# Minibinder variants against a Burkholderiaceae response regulatory domain

The target was a response regulatory domain-containing protein from Burkholderiaceae, or possibly one domain of it. Its binding site combined a largely hydrophobic helix face with loops bearing acidic and aromatic residues.

Target sequence: MPRLEKQLQDQRVMVVEDDYLVALALSSLLEEAGASVVGPISRAQEAVTLIEEGKEHIDAAILDVDLNGEKSYAVADALASRRIRFVFATGYGADAVAQPYRHYPRCQKPFDHQALFRALMAQGN

Starting minibinder: SEHLVDQGWTALDYLRRKKQAGAPLTARDREAIRMAAARLRRYTKGTPLQQPARDLILAVMSN

Predicted structure:
Amino acid sequence: MPRLEKQLQDQRVMVVEDDYLVALALSSLLEEAGASVVGPISRAQEAVTLIEEGKEHIDAAILDVDLNGEKSYAVADALASRRIRFVFATGYGADAVAQPYRHYPRCQKPFDHQALFRALMAQGN
Amino acid sequence: SEHLVDQGWTALDYLRRKKQAGAPLTARDREAIRMAAARLRRYTKGTPLQQPARDLILAVMSN
């Protein structure tokens, strides 16, 4: 009986993604890997508010570089200020990331849970 | 439309990876597949991506 590896067991992973179908598909993959999804959230300000309120425990985040045509850097700043690890998710067009944000890990969509886990772990604590 | 194709492709490929890992697809997954497939069929028609899109849809939708 084949099984998806549970590398993300008990992790609460925030998903910030503006496309509904992509968000659902990614959430499904994460849940099968053992994660609980925070969100998915399609708007940068909504994500920032949830992060800054601090009422949701978040172990890690997957953050689209582009949300509705705008860069998601405010979300990245909020995550970093709370020491929440994250990866930028980039589309097929190889989204440009501004110089101050290039040190964060990036995964080109689509990625599997193993690629996500490796990218998050490369960041350290 | 190119953006929509990329996103539909991405959604299908995530679920293909879940299926290839041996995980059962849920009813929610199957609905997402149908919606993404409809998007891809619509926006790749008459382009070089039409056949690769059909191949991906078949790979994800087959039992």
């Amino acid at each position: 009986m084949p099984r998806l590896e549970k590398q993300l067991q008990d992790q609460r992973v925030m998903v910030v993604e503006d496309d509904y179908l992509v968000a659902l598909a990614l959430s499904s993959l994460l849940e099968e890997a053992g994660a609980s999804v925070v969100g998915p959230i399609s708007r940068a300000q909504e994500a920032v508010t949830l992060i800054e309120e601090g009422k949701e425990h978040i172990d890690a985040a997957i953050l689209d570089v582009d949300l509705n045509g705008e860069k998601s850097y405010a979300v990245a700043d909020a995550l970093a200020s709370r020491r929440i690890r994250f990866v930028f998710a980039t589309g097929y067009g190889a989204d440009a990331v501004a110089q101050p944000y290039r040190h964060y890990p990036r995964c080109q969509k689509p990625f599997d849970h193993q690629a996500l886990f490796r990218a998050l772990m490369a960041q350290g604590n | 439309s190119e953006h929509l194709v990329d996103q539909g492709w991405t959604a299908l490929d995530y679920l293909r990876r879940k299926k290839q890992a041996g995980a059962p697809l849920t009813a929610r997954d199957r609905e997402a597949i149908r919606m993404a497939a409809a998007r891809l069929r619509r926006y790749t028609k008459g382009t070089p991506l039409q056949q690769p899109a059909r191949d991906l849809i078949l790979a994800v939708m087959s039992n």

The binder's first helix made most of the starting contacts, supported by the following loop and second helix. All structures, and the effect of every edit, were inferred by computation rather than measured.

## The connecting loop

The first design combined A23I, where the loop alanine touched target Glu32, with M35E, where the second-helix methionine lay against target Leu21. The pair likely disfavored complex formation strongly, and no reliable pose emerged. Placing a charge against leucine may have been costly, though the bulkier loop residue could also have contributed.

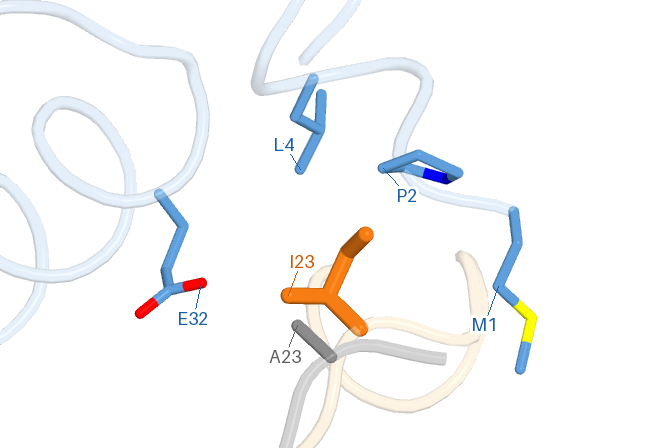
A23I near target Met1, Pro2, Leu4 and Glu32, with the old side chain gray, the new one orange and target residues blue. Throughout, dashed lines are the polar contacts of just the one model drawn; only those that persist from model to model count as bonds in the text.

G22K replaced a loop glycine that grazed target Pro2. Engagement with the target likely faded, leaving the start as the running best. The binder could not be placed with confidence, perhaps because the loop needed glycine's backbone freedom.

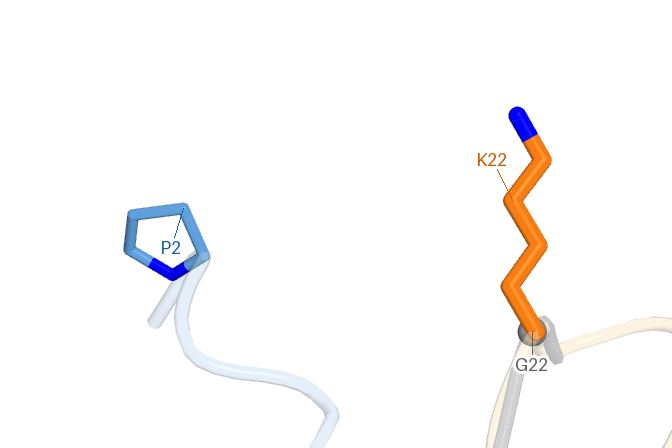
G22K beside target Pro2.

## Polar positions along the helices

D6R and Q7K changed the first helix, where Asp6 touched target Tyr92 and Gln7 touched target Asp19 and Val22. This variant was a keeper, predicted to bind better. Lys7 retained the glutamine's contacts and formed salt bridges with target Glu17, Asp18 and Asp64, despite the like charge of target Lys109 nearby. Arg6 had no stable partner, so charge pairing at position 7 seemed the likelier cause, although neither edit was tested alone.

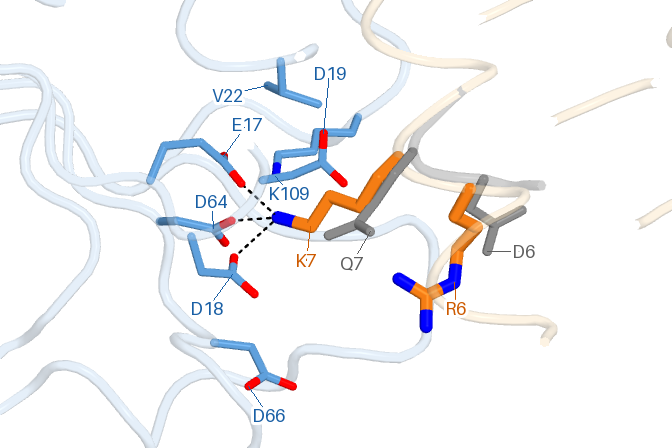
Q7K and D6R with target Glu17, Asp18, Asp19, Asp64 and Lys109.

Q20E altered a first-helix glutamine without lasting target contact, and D29A a second-helix aspartate hydrogen-bonded to target Ser28. Against the running best, the predicted hold was far looser, with no dependable pose. Alanine could not supply that bond, and the acidic target may have repelled the new glutamate.

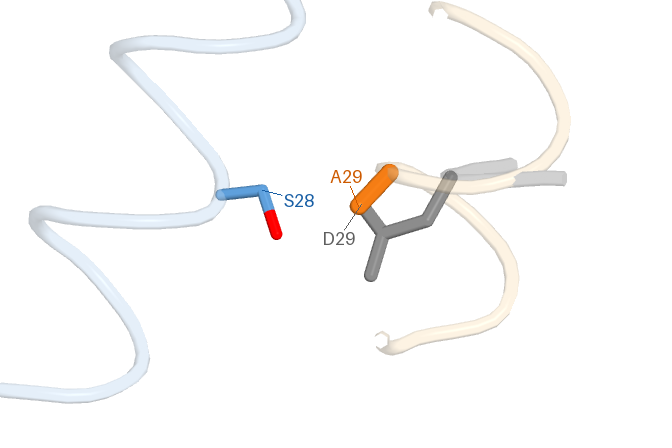
D29A beside target Ser28.

K7R exchanged the salt-bridging lysine, while D13M replaced a first-helix aspartate that skimmed target Pro110 and Phe111. Together they likely disfavored complex formation severely, and placement was uncertain. Arginine's broad tip might have fitted the acidic cluster poorly, but D13M could equally have been responsible.

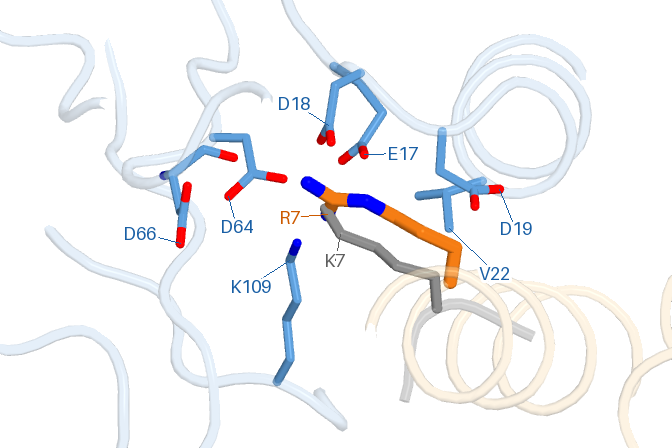
K7R laid onto the earlier pose, among target Glu17, Asp18 and Asp64.

R17H and K18H came late in the first helix, where Arg17 hydrogen-bonded to the target's Phe111 backbone, and Lys18 bonded to target Ser28 while touching target Leu29 and Glu32. Engagement likely faded sharply. No trustworthy pose remained, possibly because the shorter histidines could not reach those partners.

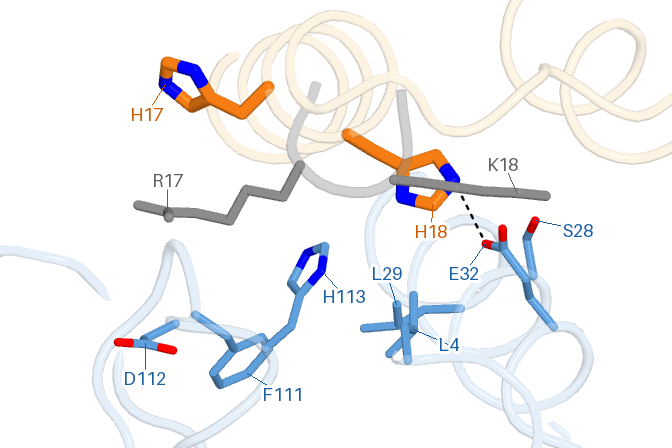
K18H and R17H with target Ser28, Leu29, Glu32 and Phe111.

G22Y changed the loop glycine, now brushing target Arg3, and R28H changed a second-helix arginine salt-bridged to target Glu31. The variant was dropped, predicted to bind far worse. Its pose was unresolved, but the result agreed with a possible need for glycine in the loop.

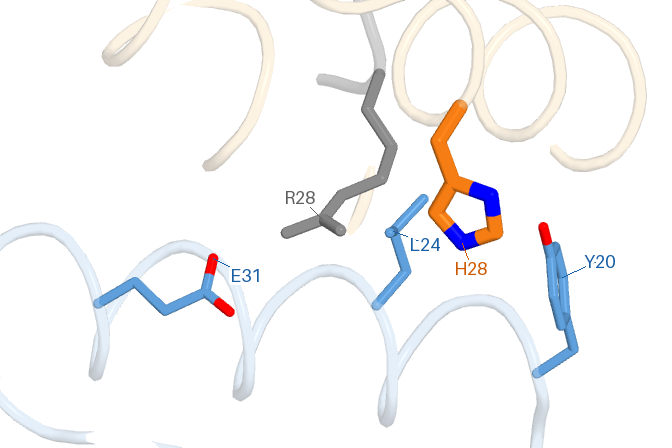
R28H near target Tyr20, Leu24 and Glu31.

## Hydrophobic contacts and the acidic cluster

W9F replaced a first-helix tryptophan that had no persistent target contact in the running best. The modelled hold was firmer, and the edit was carried forward. Phe9 rested against target Tyr92, suggesting that the smaller ring settled there more readily.

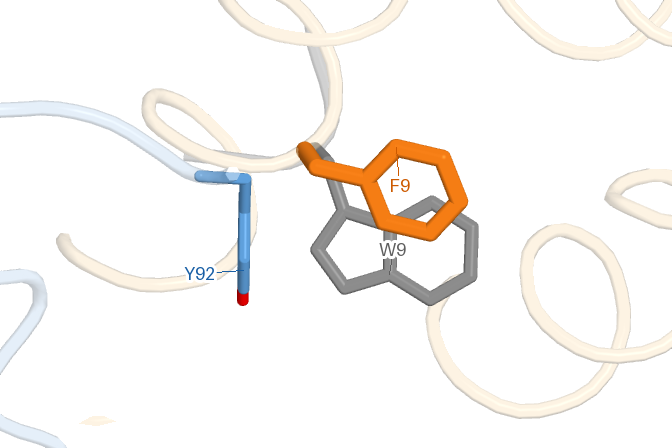
W9F beside target Tyr92.

K7E reversed the charge facing target Glu17, Asp18 and Asp64, while D29H replaced the partner of target Ser28. The pair likely disfavored complex formation heavily and gave no credible pose. Repulsion between carboxylates was a plausible contributor.

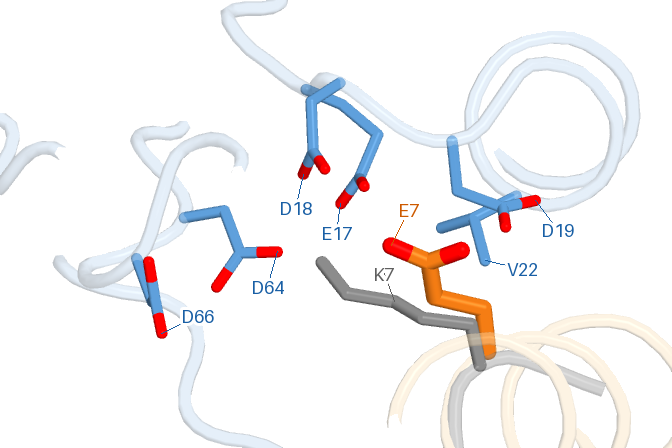
K7E laid onto the earlier pose, facing target Glu17, Asp18 and Asp64.

Y14V changed the first-helix tyrosine lying across target Val22, Ala25 and Leu26, and M35E again changed the methionine on target Leu21. Predicted engagement fell steeply, with no settled placement. Valine probably covered less of the hydrophobic face, but M35E had also featured in an earlier large loss.

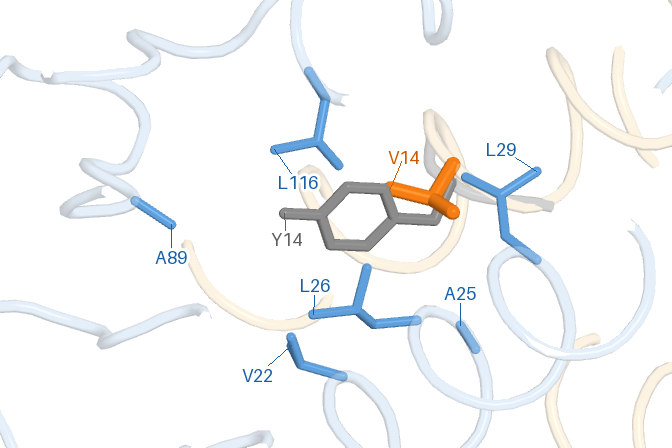
Y14V laid onto the earlier pose, over target Val22, Ala25 and Leu26.

D29L and M35F edited the second-helix partners of target Ser28 and Leu21, respectively. Expected to bind far worse, the variant was discarded. Its pose was unreliable; loss of the serine hydrogen bond or crowding by the rigid ring could have explained this.

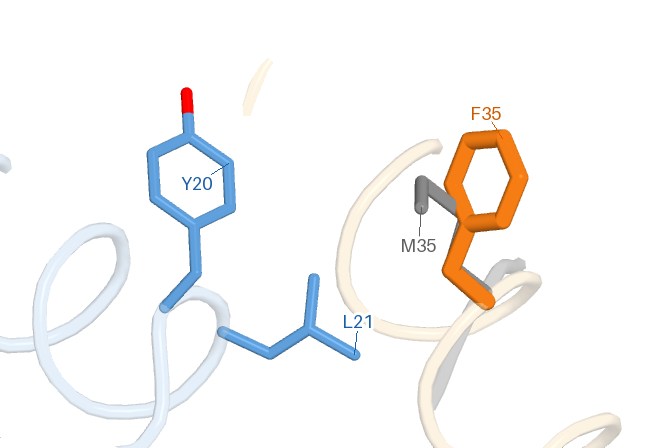
M35F near target Tyr20 and Leu21.

K7I replaced the lysine in the target's acidic cluster, and R16G a first-helix arginine that just reached target Phe111. The computed hold was looser than that of the running best. The binder adopted a different pose, with Ile7 against target Leu21 and Val22 and Gly16 lacking a regular partner. Losing the salt bridges may have let it shift.

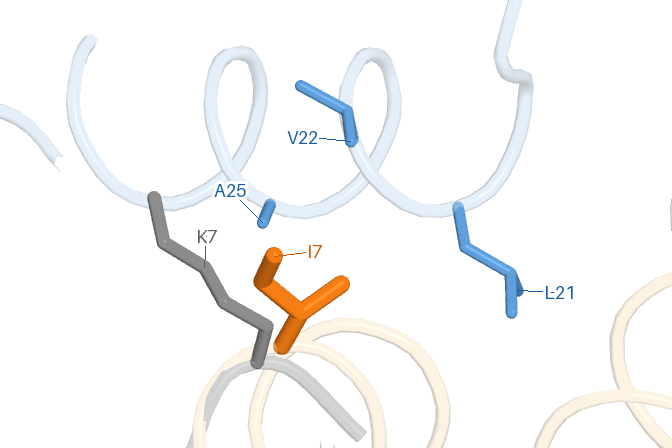
K7I near target Leu21, Val22 and Ala25, with the old binder laid onto the new pose.

K7G alone removed the side chain that bridged to target Glu17, Asp18 and Asp64. It likely disfavored complex formation greatly, leaving no convincing pose. This isolated the importance of Lys7, presumably through charge pairing, although glycine could also have destabilized the helix.

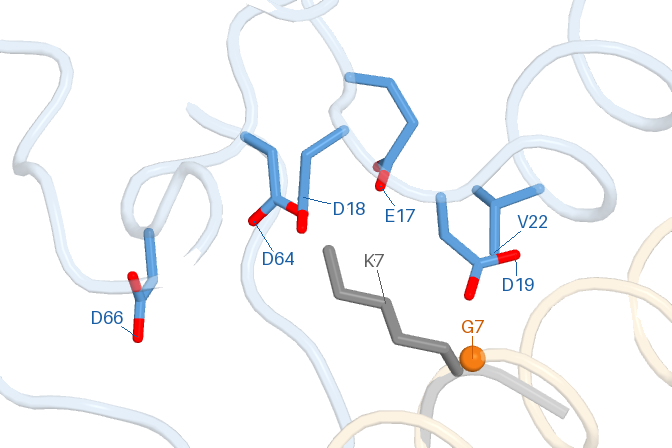
K7G laid onto the earlier pose, beside target Glu17, Asp18 and Asp64.

## The first helix and the target's loops

R6D restored the starting aspartate where Arg6 now touched target Tyr92. It came with R17D, where Arg17 bonded to the target's Phe111 backbone and touched target His113. Engagement likely intensified greatly, making this the running best. Asp6 touched target Gly91 and hydrogen-bonded to the backbone of target Tyr92 and Gly93, while Asp17 touched target Asp112 and bonded to the target's His113 backbone. Binder Asp13 also gained a hydrogen bond to target Tyr92. Short carboxylates probably suited the loops' backbone NH groups, though the edits' shares could not be separated.

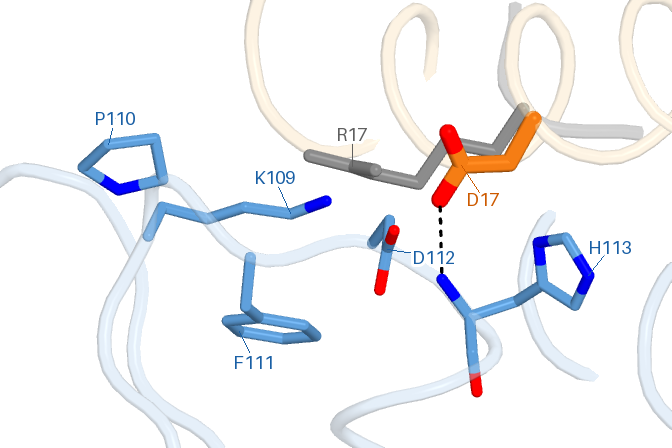
R17D with target Phe111, Asp112 and His113.

Y14M replaced the tyrosine covering target Val22, Ala25, Leu26 and Phe111, and A23R the alanine beside target Glu32. The variant was dropped, with far weaker predicted binding. Both positions kept their partners, with Met14 adding target Leu29 and Arg23 adding target Glu5, yet binder Asp6 lost its bonds to the target backbone. The new packing may have shifted the helix at their expense.

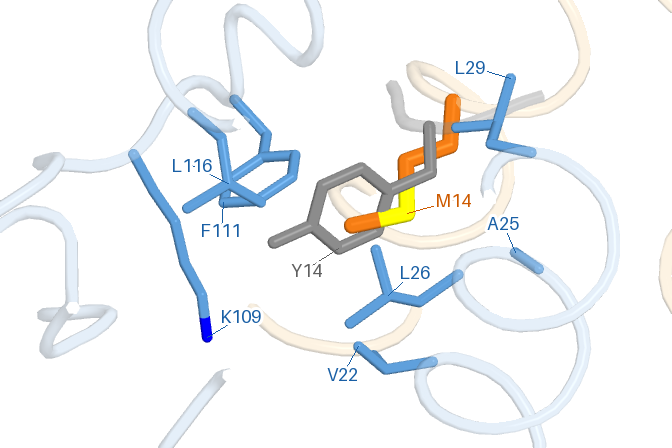
Y14M among target Val22, Ala25, Leu26, Leu29 and Phe111.

D6R and D17Q replaced the aspartates bonded to the target backbone at Tyr92, Gly93 and His113. Judged against the running best, the predicted hold was looser. Gln17 hydrogen-bonded to target Phe111 and His113, but Arg6 merely leaned on target Tyr92, which binder Asp13 no longer reached. The losses around that tyrosine apparently outweighed the glutamine's bonds.

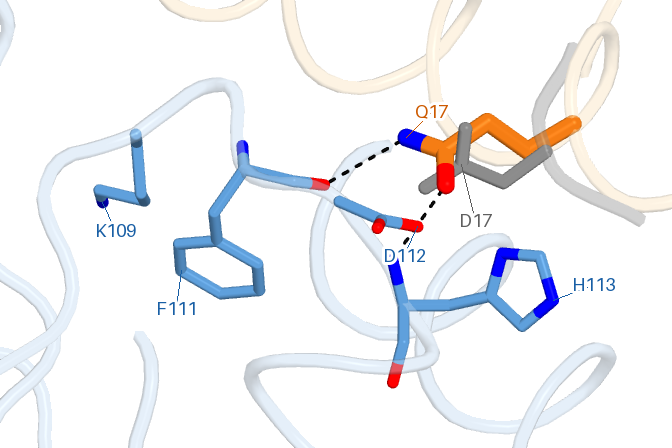
D17Q with target Phe111, Asp112 and His113.

## The flank of the target helix

L15M changed a first-helix leucine on target Ala25, and L58R a third-helix leucine with no sustained target contact. They likely left complex formation about unaffected and were not kept. Met15 still touched target Ala25 and Arg58 remained unengaged, consistent with an even exchange of nonpolar packing.

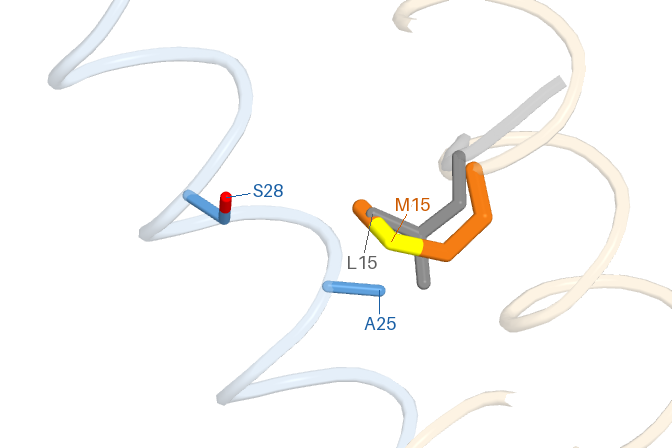
L15M near target Ala25 and Ser28.

R28P replaced an arginine by now only glancing off target Leu24, and M35L the methionine on target Leu21. Engagement likely remained steady, so the running best stood. Pro28 made no lasting contact, while Leu35 preserved the packing, probably because it resembled methionine in size and hydrophobicity.

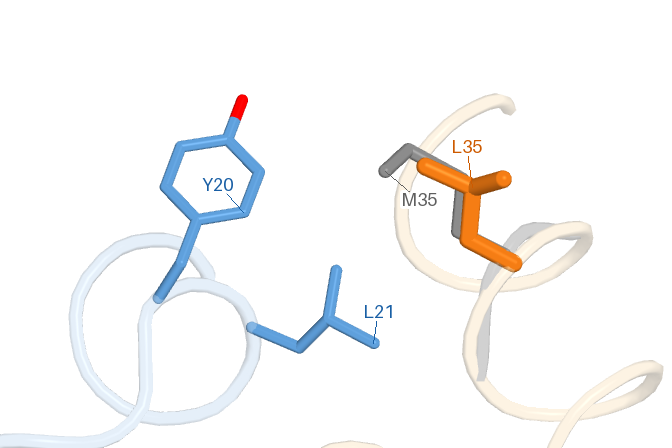
M35L beside target Tyr20 and Leu21.

## The whole interface

The best design carried Q7K, W9F and R17D, with Asp6 restored, and was predicted to bind far better than the start.

Final sequence: SEHLVDKGFTALDYLRDKKQAGAPLTARDREAIRMAAARLRRYTKGTPLQQPARDLILAVMSN

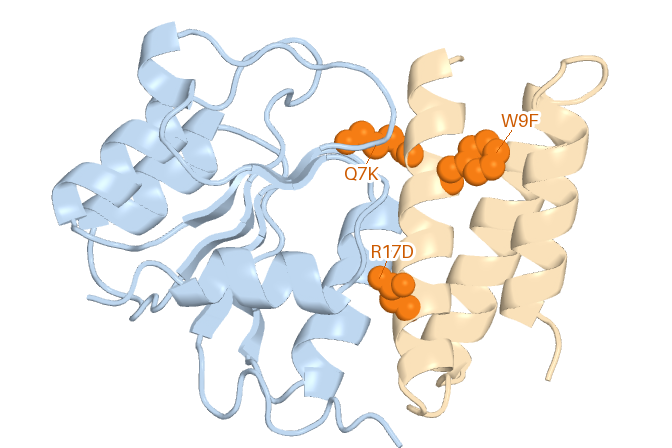
The final complex, with the target pale blue, the binder pale orange and side chains differing from the start as orange spheres.

The predictions favored a first helix with lysine at position 7, reaching target Glu17, Asp18 and Asp64, and phenylalanine at position 9, against target Tyr92. Single edits supported both choices. Aspartates at binder positions 6 and 17 were favored as a pair, accepting hydrogen bonds from the target's loop backbones.

Paired edits suggested, less firmly, keeping binder Tyr14 on the hydrophobic helix face and binder Lys18 and Asp29 beside target Ser28. Leucine or methionine served at binder positions 15 and 35. The predictions argued against replacing binder Lys7 or Gly22 and, with less certainty, against glutamate or phenylalanine at position 35 or any added contact that cost binder Asp6 its backbone bonds.